Nanobody edits against an Aurantimonadaceae solute-binding protein

The target was a family 5 extracellular solute-binding protein from Aurantimonadaceae, or possibly one domain of it. Its site combined a loop, the strand following that loop, and a neighbouring helix face.

Target sequence: MVLATVALAGCRTDAAPLAVPVGPAPNAAEVRYIRDTGAAIYRRQGFERTRGFVFAEPGRGFAVCLRAPLRDGRLDHTLLILQRRIEGAVSQVEDDATILRAAADVGPCRNRSDWVPA

Starting nanobody (VHH) sequence: EVQLVESGGGLVRAGGSLRLSCAASLRDPNIVIGLMGWFRQDPGKEREFVAAIRMIGGSTSYPDSVKGRFTISKDNARNAVYLQMNNLKPEDTAVYYCAVKDLTSREPGRYPYWGQGTQVTVSS

The predicted pose of the binder on its target:
Amino acid sequence: MVLATVALAGCRTDAAPLAVPVGPAPNAAEVRYIRDTGAAIYRRQGFERTRGFVFAEPGRGFAVCLRAPLRDGRLDHTLLILQRRIEGAVSQVEDDATILRAAADVGPCRNRSDWVPA
Amino acid sequence: EVQLVESGGGLVRAGGSLRLSCAASLRDPNIVIGLMGWFRQDPGKEREFVAAIRMIGGSTSYPDSVKGRFTISKDNARNAVYLQMNNLKPEDTAVYYCAVKDLTSREPGRYPYWGQGTQVTVSS
Repeated sequence: MVLATVALAGCRTDAAPLAVPVGPAPNAAEVRYIRDTGAAIYRRQGFERTRGFVFAEPGRGFAVCLRAPLRDGRLDHTLLILQRRIEGAVSQVEDDATILRAAADVGPCRNRSDWVPA
Repeated sequence: EVQLVESGGGLVRAGGSLRLSCAASLRDPNIVIGLMGWFRQDPGKEREFVAAIRMIGGSTSYPDSVKGRFTISKDNARNAVYLQMNNLKPEDTAVYYCAVKDLTSREPGRYPYWGQGTQVTVSS
């Protein structure tokens, strides 16, 4: 009688939903800023961004990844970190965007499946 | 490593105009300038924000004290910004500093690069 309850616990691990938590994502103003910033970095259009923030914590920032193909077929990655959310006009005194491009810094951008056109 | 050269300061009567210029020299081609701006400072006082422009997208910001009188503009090809100052008042007298923030800075809210300053004096 009691053993039947234990068997149901095993089914829960198999039935775990594929519901990816809807984490925070860039709003329309942030998407425009990310696109314009990526165009300045890569000096062209046609690069990709992650759909949502790859991390989003007030002390750490609100980051997306960018990627673009290099001439040799490799993908270049950029971690773009907003230190605060953009809720309208971007403050020029408090512009807190940072880009990181070194291999040691772009770990959050590797092996992702959530790329969208920037 | 960004070097800034300011010019255009001087003496002008109240009601007059001046145009300040600031050009950034980049030695590292991987530096992307995100924000350029102007600050001013009287001796013994805190530095006051005057104007800024995003080099990407071109949006501008001004405090109320200069809004409508001062206009910042940019030239991305020269990595330069200009401050057109109209209807100058004696209280605009200060040393004006150009400042730049590149996008690789890890210290948000701070401008890591500053010019030497240029004196603006507005006489009655």

Every structure and outcome described here was computed, not measured. Residues are numbered sequentially along each chain, not by an antibody scheme.

In the starting model, the binder's CDR2 lay against the target loop around Q92 and the helix from Y33 to A40, while CDR3 ran along target D96 to L100. This design was the first baseline, meaning the best so far, on which new edits were made.

1. Computed scoring of S105A with R106Q placed the design below the baseline. Binder S105 had grazed target T98, and R106 had rested on target L100. The variant could not be placed reliably. Shortening the arginine and removing its charge may have mattered, but neither edit was isolated.

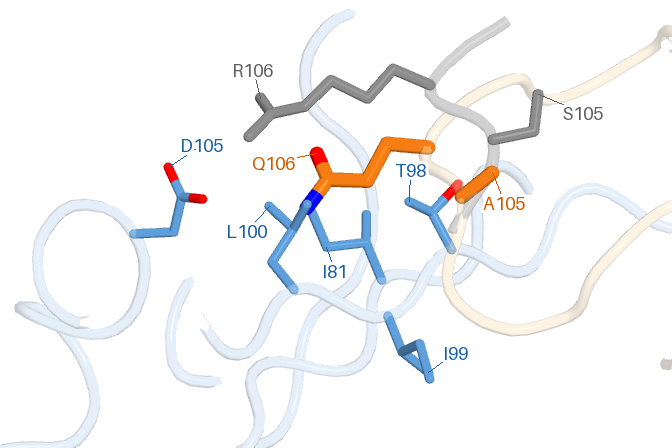
R106Q and S105A laid onto the earlier pose, with old side chains gray, new ones orange, and target I81, T98, I99, L100 and D105 blue. Here and below, any dashes link polar atoms that lie close in one sampled model; only those that persist from model to model count as bonds in the text.

2. Status of P29E with T104Y: predicted affinity diminished versus the baseline. Binder P29 had lightly touched target R43, and T104 had packed against target I99. Glutamate could in principle pair with arginine, and tyrosine could cover more surface, but no dependable pose emerged to support either idea.

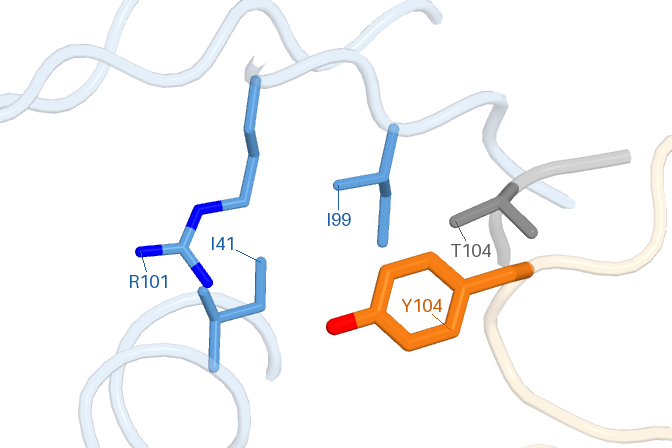
T104Y with target I41, I99 and R101.

3. The pair G34D and I53S was predicted to underperform the baseline. Binder G34 had made no steady contact and I53 had only brushed target Q92, so contacts explained little. The new pose was uncertain. Replacing a flexible glycine and a hydrophobic isoleucine may have disturbed the binder's own loops.

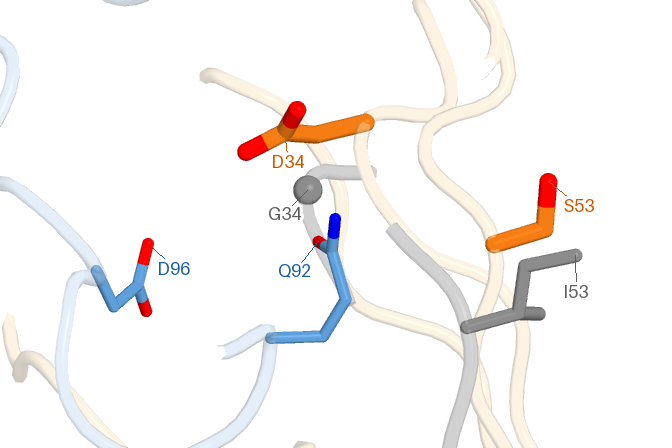
G34D and I53S with target Q92 and D96.

4. Modelling placed S59N with K101R above the baseline, and both were carried forward. Binder K101 had formed a salt bridge with target D96; arginine instead hydrogen-bonded to target T98 and the A97 backbone. Binder S59 had hydrogen-bonded to target Q92, whereas asparagine only grazed target A89. Some packing on target Q92 and A40 also disappeared. Arginine's several hydrogen-bond donors plausibly suited the strand, though the credit could not be divided.

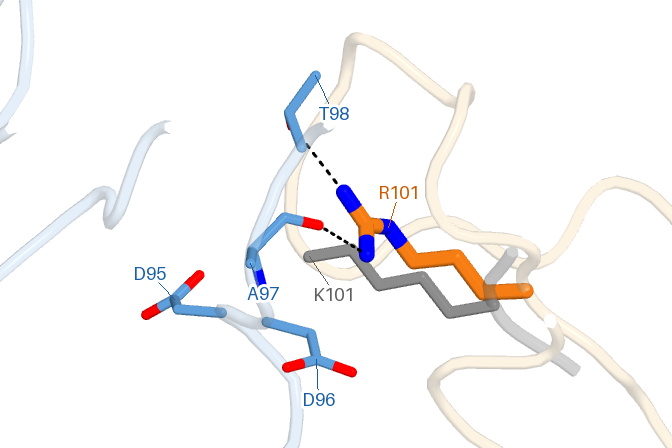
K101R with target D95, D96, A97 and T98.

5. Status of R101K with S105Q: predicted affinity fell below the baseline's. Binder R101 had hydrogen-bonded to target A97 and T98, and the backbone of binder S105 to T98 as well. No reliable pose was found. The result fitted a preference for arginine's branched head over lysine's single amine, but the glutamine could also have been responsible.

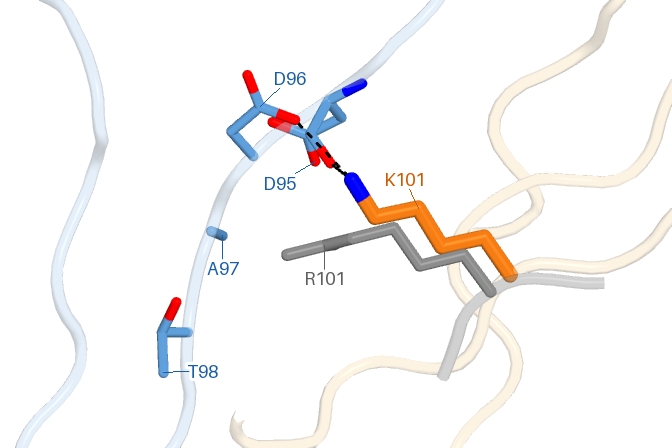
R101K with target D95, D96, A97 and T98.

6. R106H was predicted to underperform the baseline by a wide margin. The binder's arginine had packed against target L100 and formed a salt bridge with target D105; with histidine, the placement became uncertain. Shorter and mostly neutral, histidine probably could not do both jobs.

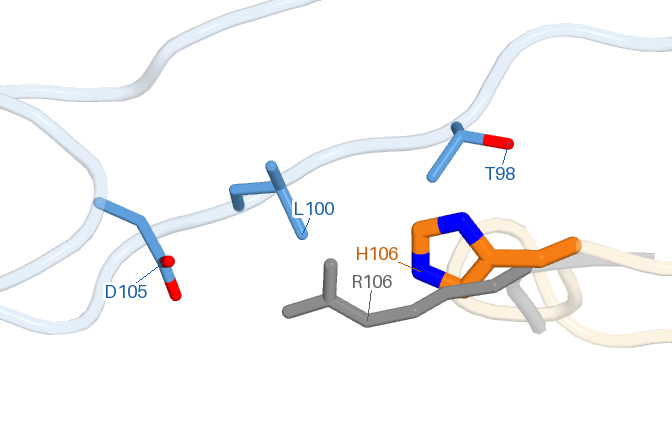
R106H laid onto the earlier pose, with target T98, L100 and D105.

7. Computed scoring put L35P with R54N above the baseline, and both were kept. Binder L35 had packed against target V93 and E94, and R54 had paired with target D96. Both replacements only skimmed D96, the asparagine also brushing target Y33. Elsewhere, binder V32 gained packing on target I99, and I56 on target A40, while hydrogen bonds to target T98 were lost. The smaller side chains may have let neighbouring residues settle closer.

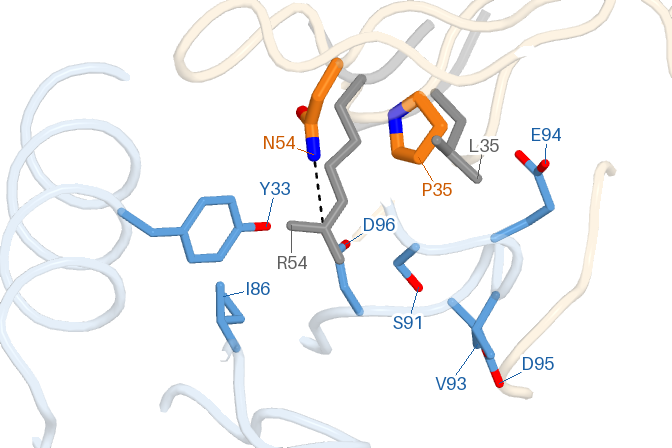
R54N and L35P with target residues including Y33, V93, E94 and D96.

8. Status of P29M: predicted affinity about level with the baseline, so the edit was not kept. Where proline had grazed target R43, methionine hydrogen-bonded to it through its backbone, which needs no particular side chain. Added packing on target Q92 and V93 brought no clear benefit either.

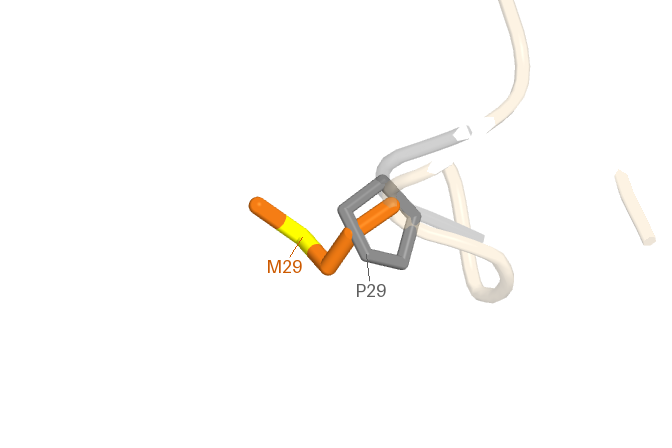
P29M, with no target residue close enough to be drawn.

9. P112D was predicted to outperform the baseline by a wide margin and was carried forward. Neither residue at this CDR3 position made steady target contact. Elsewhere, binder P35 gained packing on target Q92, N59 on target A89, and N54 a hydrogen bond to the target V90 backbone. An indirect effect through CDR3 shape was plausible, but local contacts did not explain the gain.

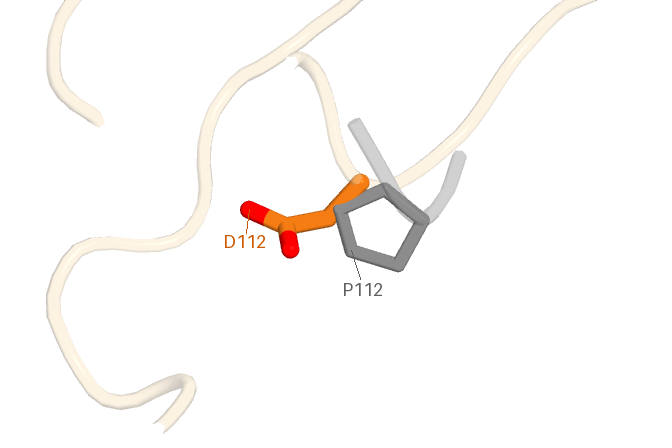
P112D, with no target residue close enough to be drawn.

10. Modelling placed V32I with T104F far below the baseline. Binder V32 had rested on target I41 and I99; isoleucine met target A40 instead. The phenylalanine covered both I41 and I99, where threonine had covered only I99. The pose shifted, and contacts with target A89, V90 and V93 were lost. Extra bulk between helix and strand may have pushed the binder out of position.

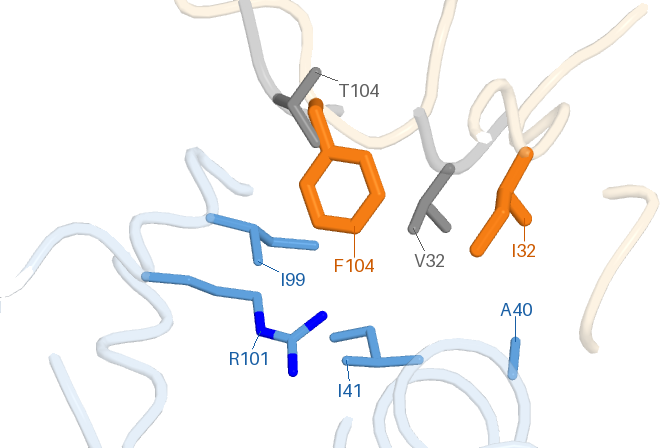
V32I and T104F with target A40, I41, I99 and R101.

11. Status of I53Y with Y111F: predicted affinity diminished versus the baseline. Binder position 53 stayed marginal, brushing target Q92 instead of S91. Binder Y111 had packed against target V93, but phenylalanine held no steady contact. Despite new contacts elsewhere, the bond from binder N54 to target V90 disappeared. The hydroxyl of Y111 may have helped position its ring, although the bulkier residue at 53 could share the blame.

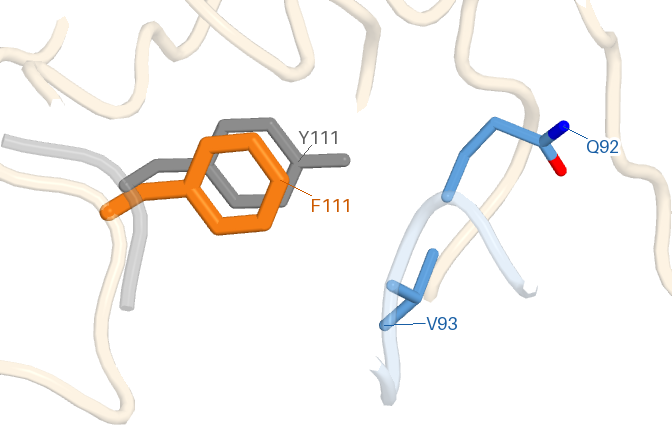
Y111F with target Q92 and V93.

12. The pair N54I and R106N was predicted to fall far short of the baseline. At binder 54, isoleucine lay against target V90 and S91, but its nonpolar side chain could not replace the hydrogen bond to the V90 backbone. At binder 106, asparagine lost both target L100 and the salt bridge with target D105. That echoed R106H, though either edit could have contributed.

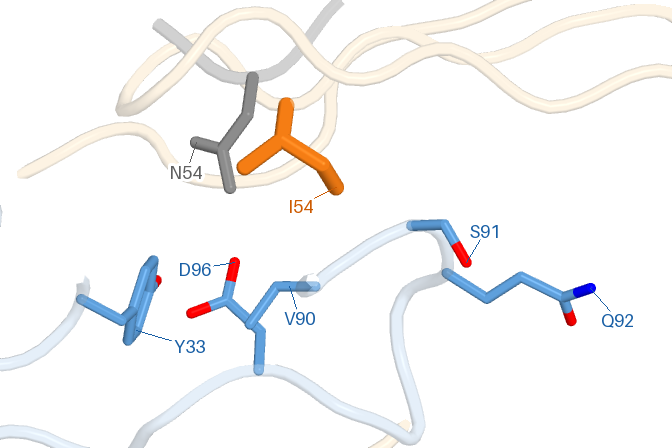
N54I with target Y33, V90, S91, Q92 and D96.

13. Computed scoring placed P35A far below the baseline. The binder's proline had spanned target S91, Q92 and V93, while alanine reached only Q92. Binder N54 lost its bond to the target V90 backbone, although binder N59 gained one. The proline ring probably supplied both a fitted surface and a backbone constraint.

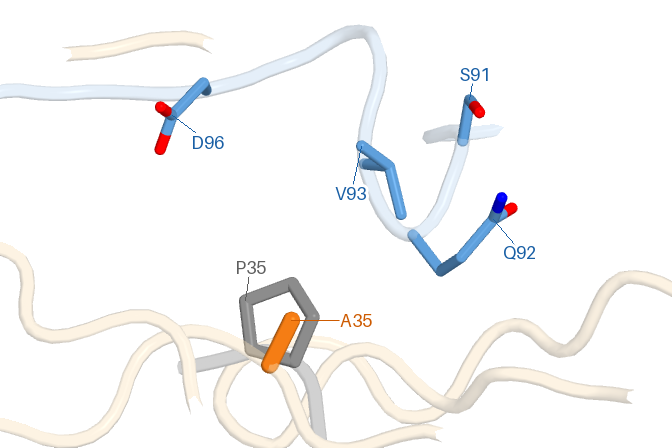
P35A with target S91, Q92, V93 and D96.

14. Status of P35A with L103F: predicted affinity greatly diminished versus the baseline. In place of proline's broad loop contact, alanine merely grazed target V93. Binder F103 kept leucine's packing and its backbone hydrogen bond with target I99, and added target A97. Since P35A alone had been very costly, phenylalanine's own effect remained unclear, but it provided no rescue.

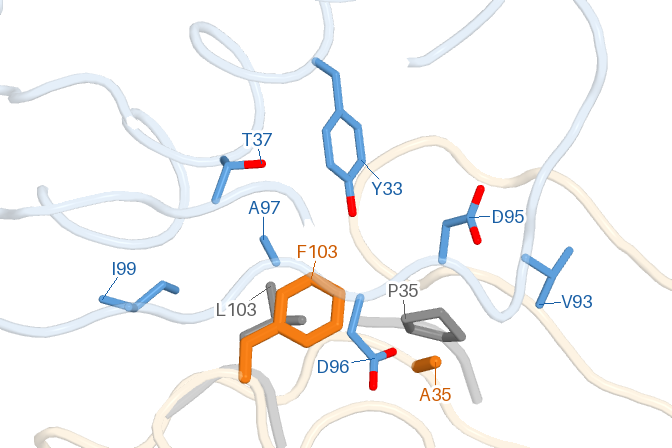
L103F and P35A with target residues including V93, D96, A97 and I99.

15. The pair V32P and R101M was predicted to underperform the baseline heavily. Binder V32 had packed against target I41 and I99, while R101 had engaged target V93, D96 and the A97 backbone. The variant had no trustworthy pose. Methionine cannot reproduce arginine's salt bridge or donate its hydrogen bond, and proline may have distorted CDR1.

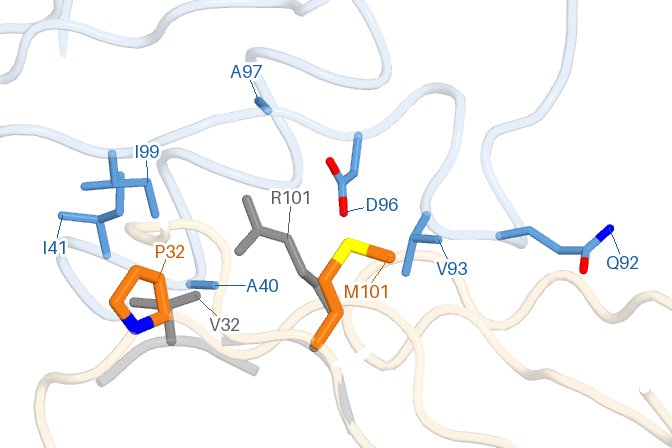
R101M and V32P laid onto the earlier pose, with target residues including I41, V93, D96, A97 and I99.

16. Modelling placed N54R with L103N far below the baseline. Binder position 54 traded its bond to target V90 for a salt bridge with target D96 and packing on target Y33 and V93. Binder N103 kept the contacts with target I99 but lost D96. The pose shifted, removing packing by binder V32, P35 and N59. Arginine may have drawn CDR2 out of place, though the loss of leucine's nonpolar surface was another candidate.

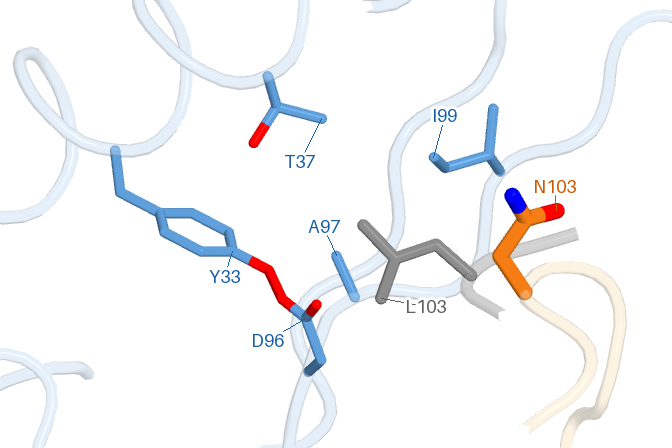
L103N with target Y33, T37, D96, A97 and I99.

The best overall was design 9, carrying L35P, R54N, S59N, K101R and P112D. It was predicted to bind far better than the start, with a confidently modelled interface.

Final sequence: EVQLVESGGGLVRAGGSLRLSCAASLRDPNIVIGPMGWFRQDPGKEREFVAAINMIGGNTSYPDSVKGRFTISKDNARNAVYLQMNNLKPEDTAVYYCAVRDLTSREPGRYDYWGQGTQVTVSS

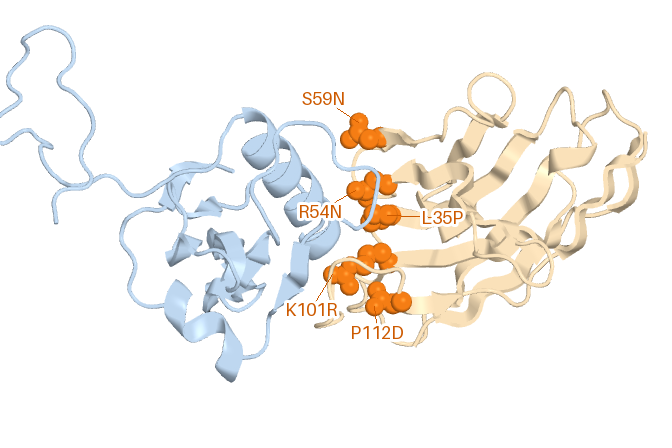
The whole final complex, with the target pale blue, the binder pale orange, and side chains that differ from the start as orange spheres.

Along the target strand, the predictions favored a CDR3 with two long, positive side chains: binder R101 for target D96 and the A97 backbone, and binder R106 for target L100 and D105. Between them, binder L103 supplied nonpolar packing and a backbone hydrogen bond to target I99. Compact binder residues V32 and T104 suited the patch at target I41 and I99, while binder I56 covered the helix.

At the target's A89 to V93 loop, they favored binder P35 and a small hydrogen-bonding residue, N54, supported by F49, N59, S61 and Y111. Away from direct contact, aspartate was strongly preferred to proline at binder 112.

The clearest changes to avoid were histidine at binder 106 and alanine at 35, each tested alone. Paired edits also argued, less firmly, against added bulk at 32 and 104, isoleucine or arginine at 54, and replacing the arginine at 101.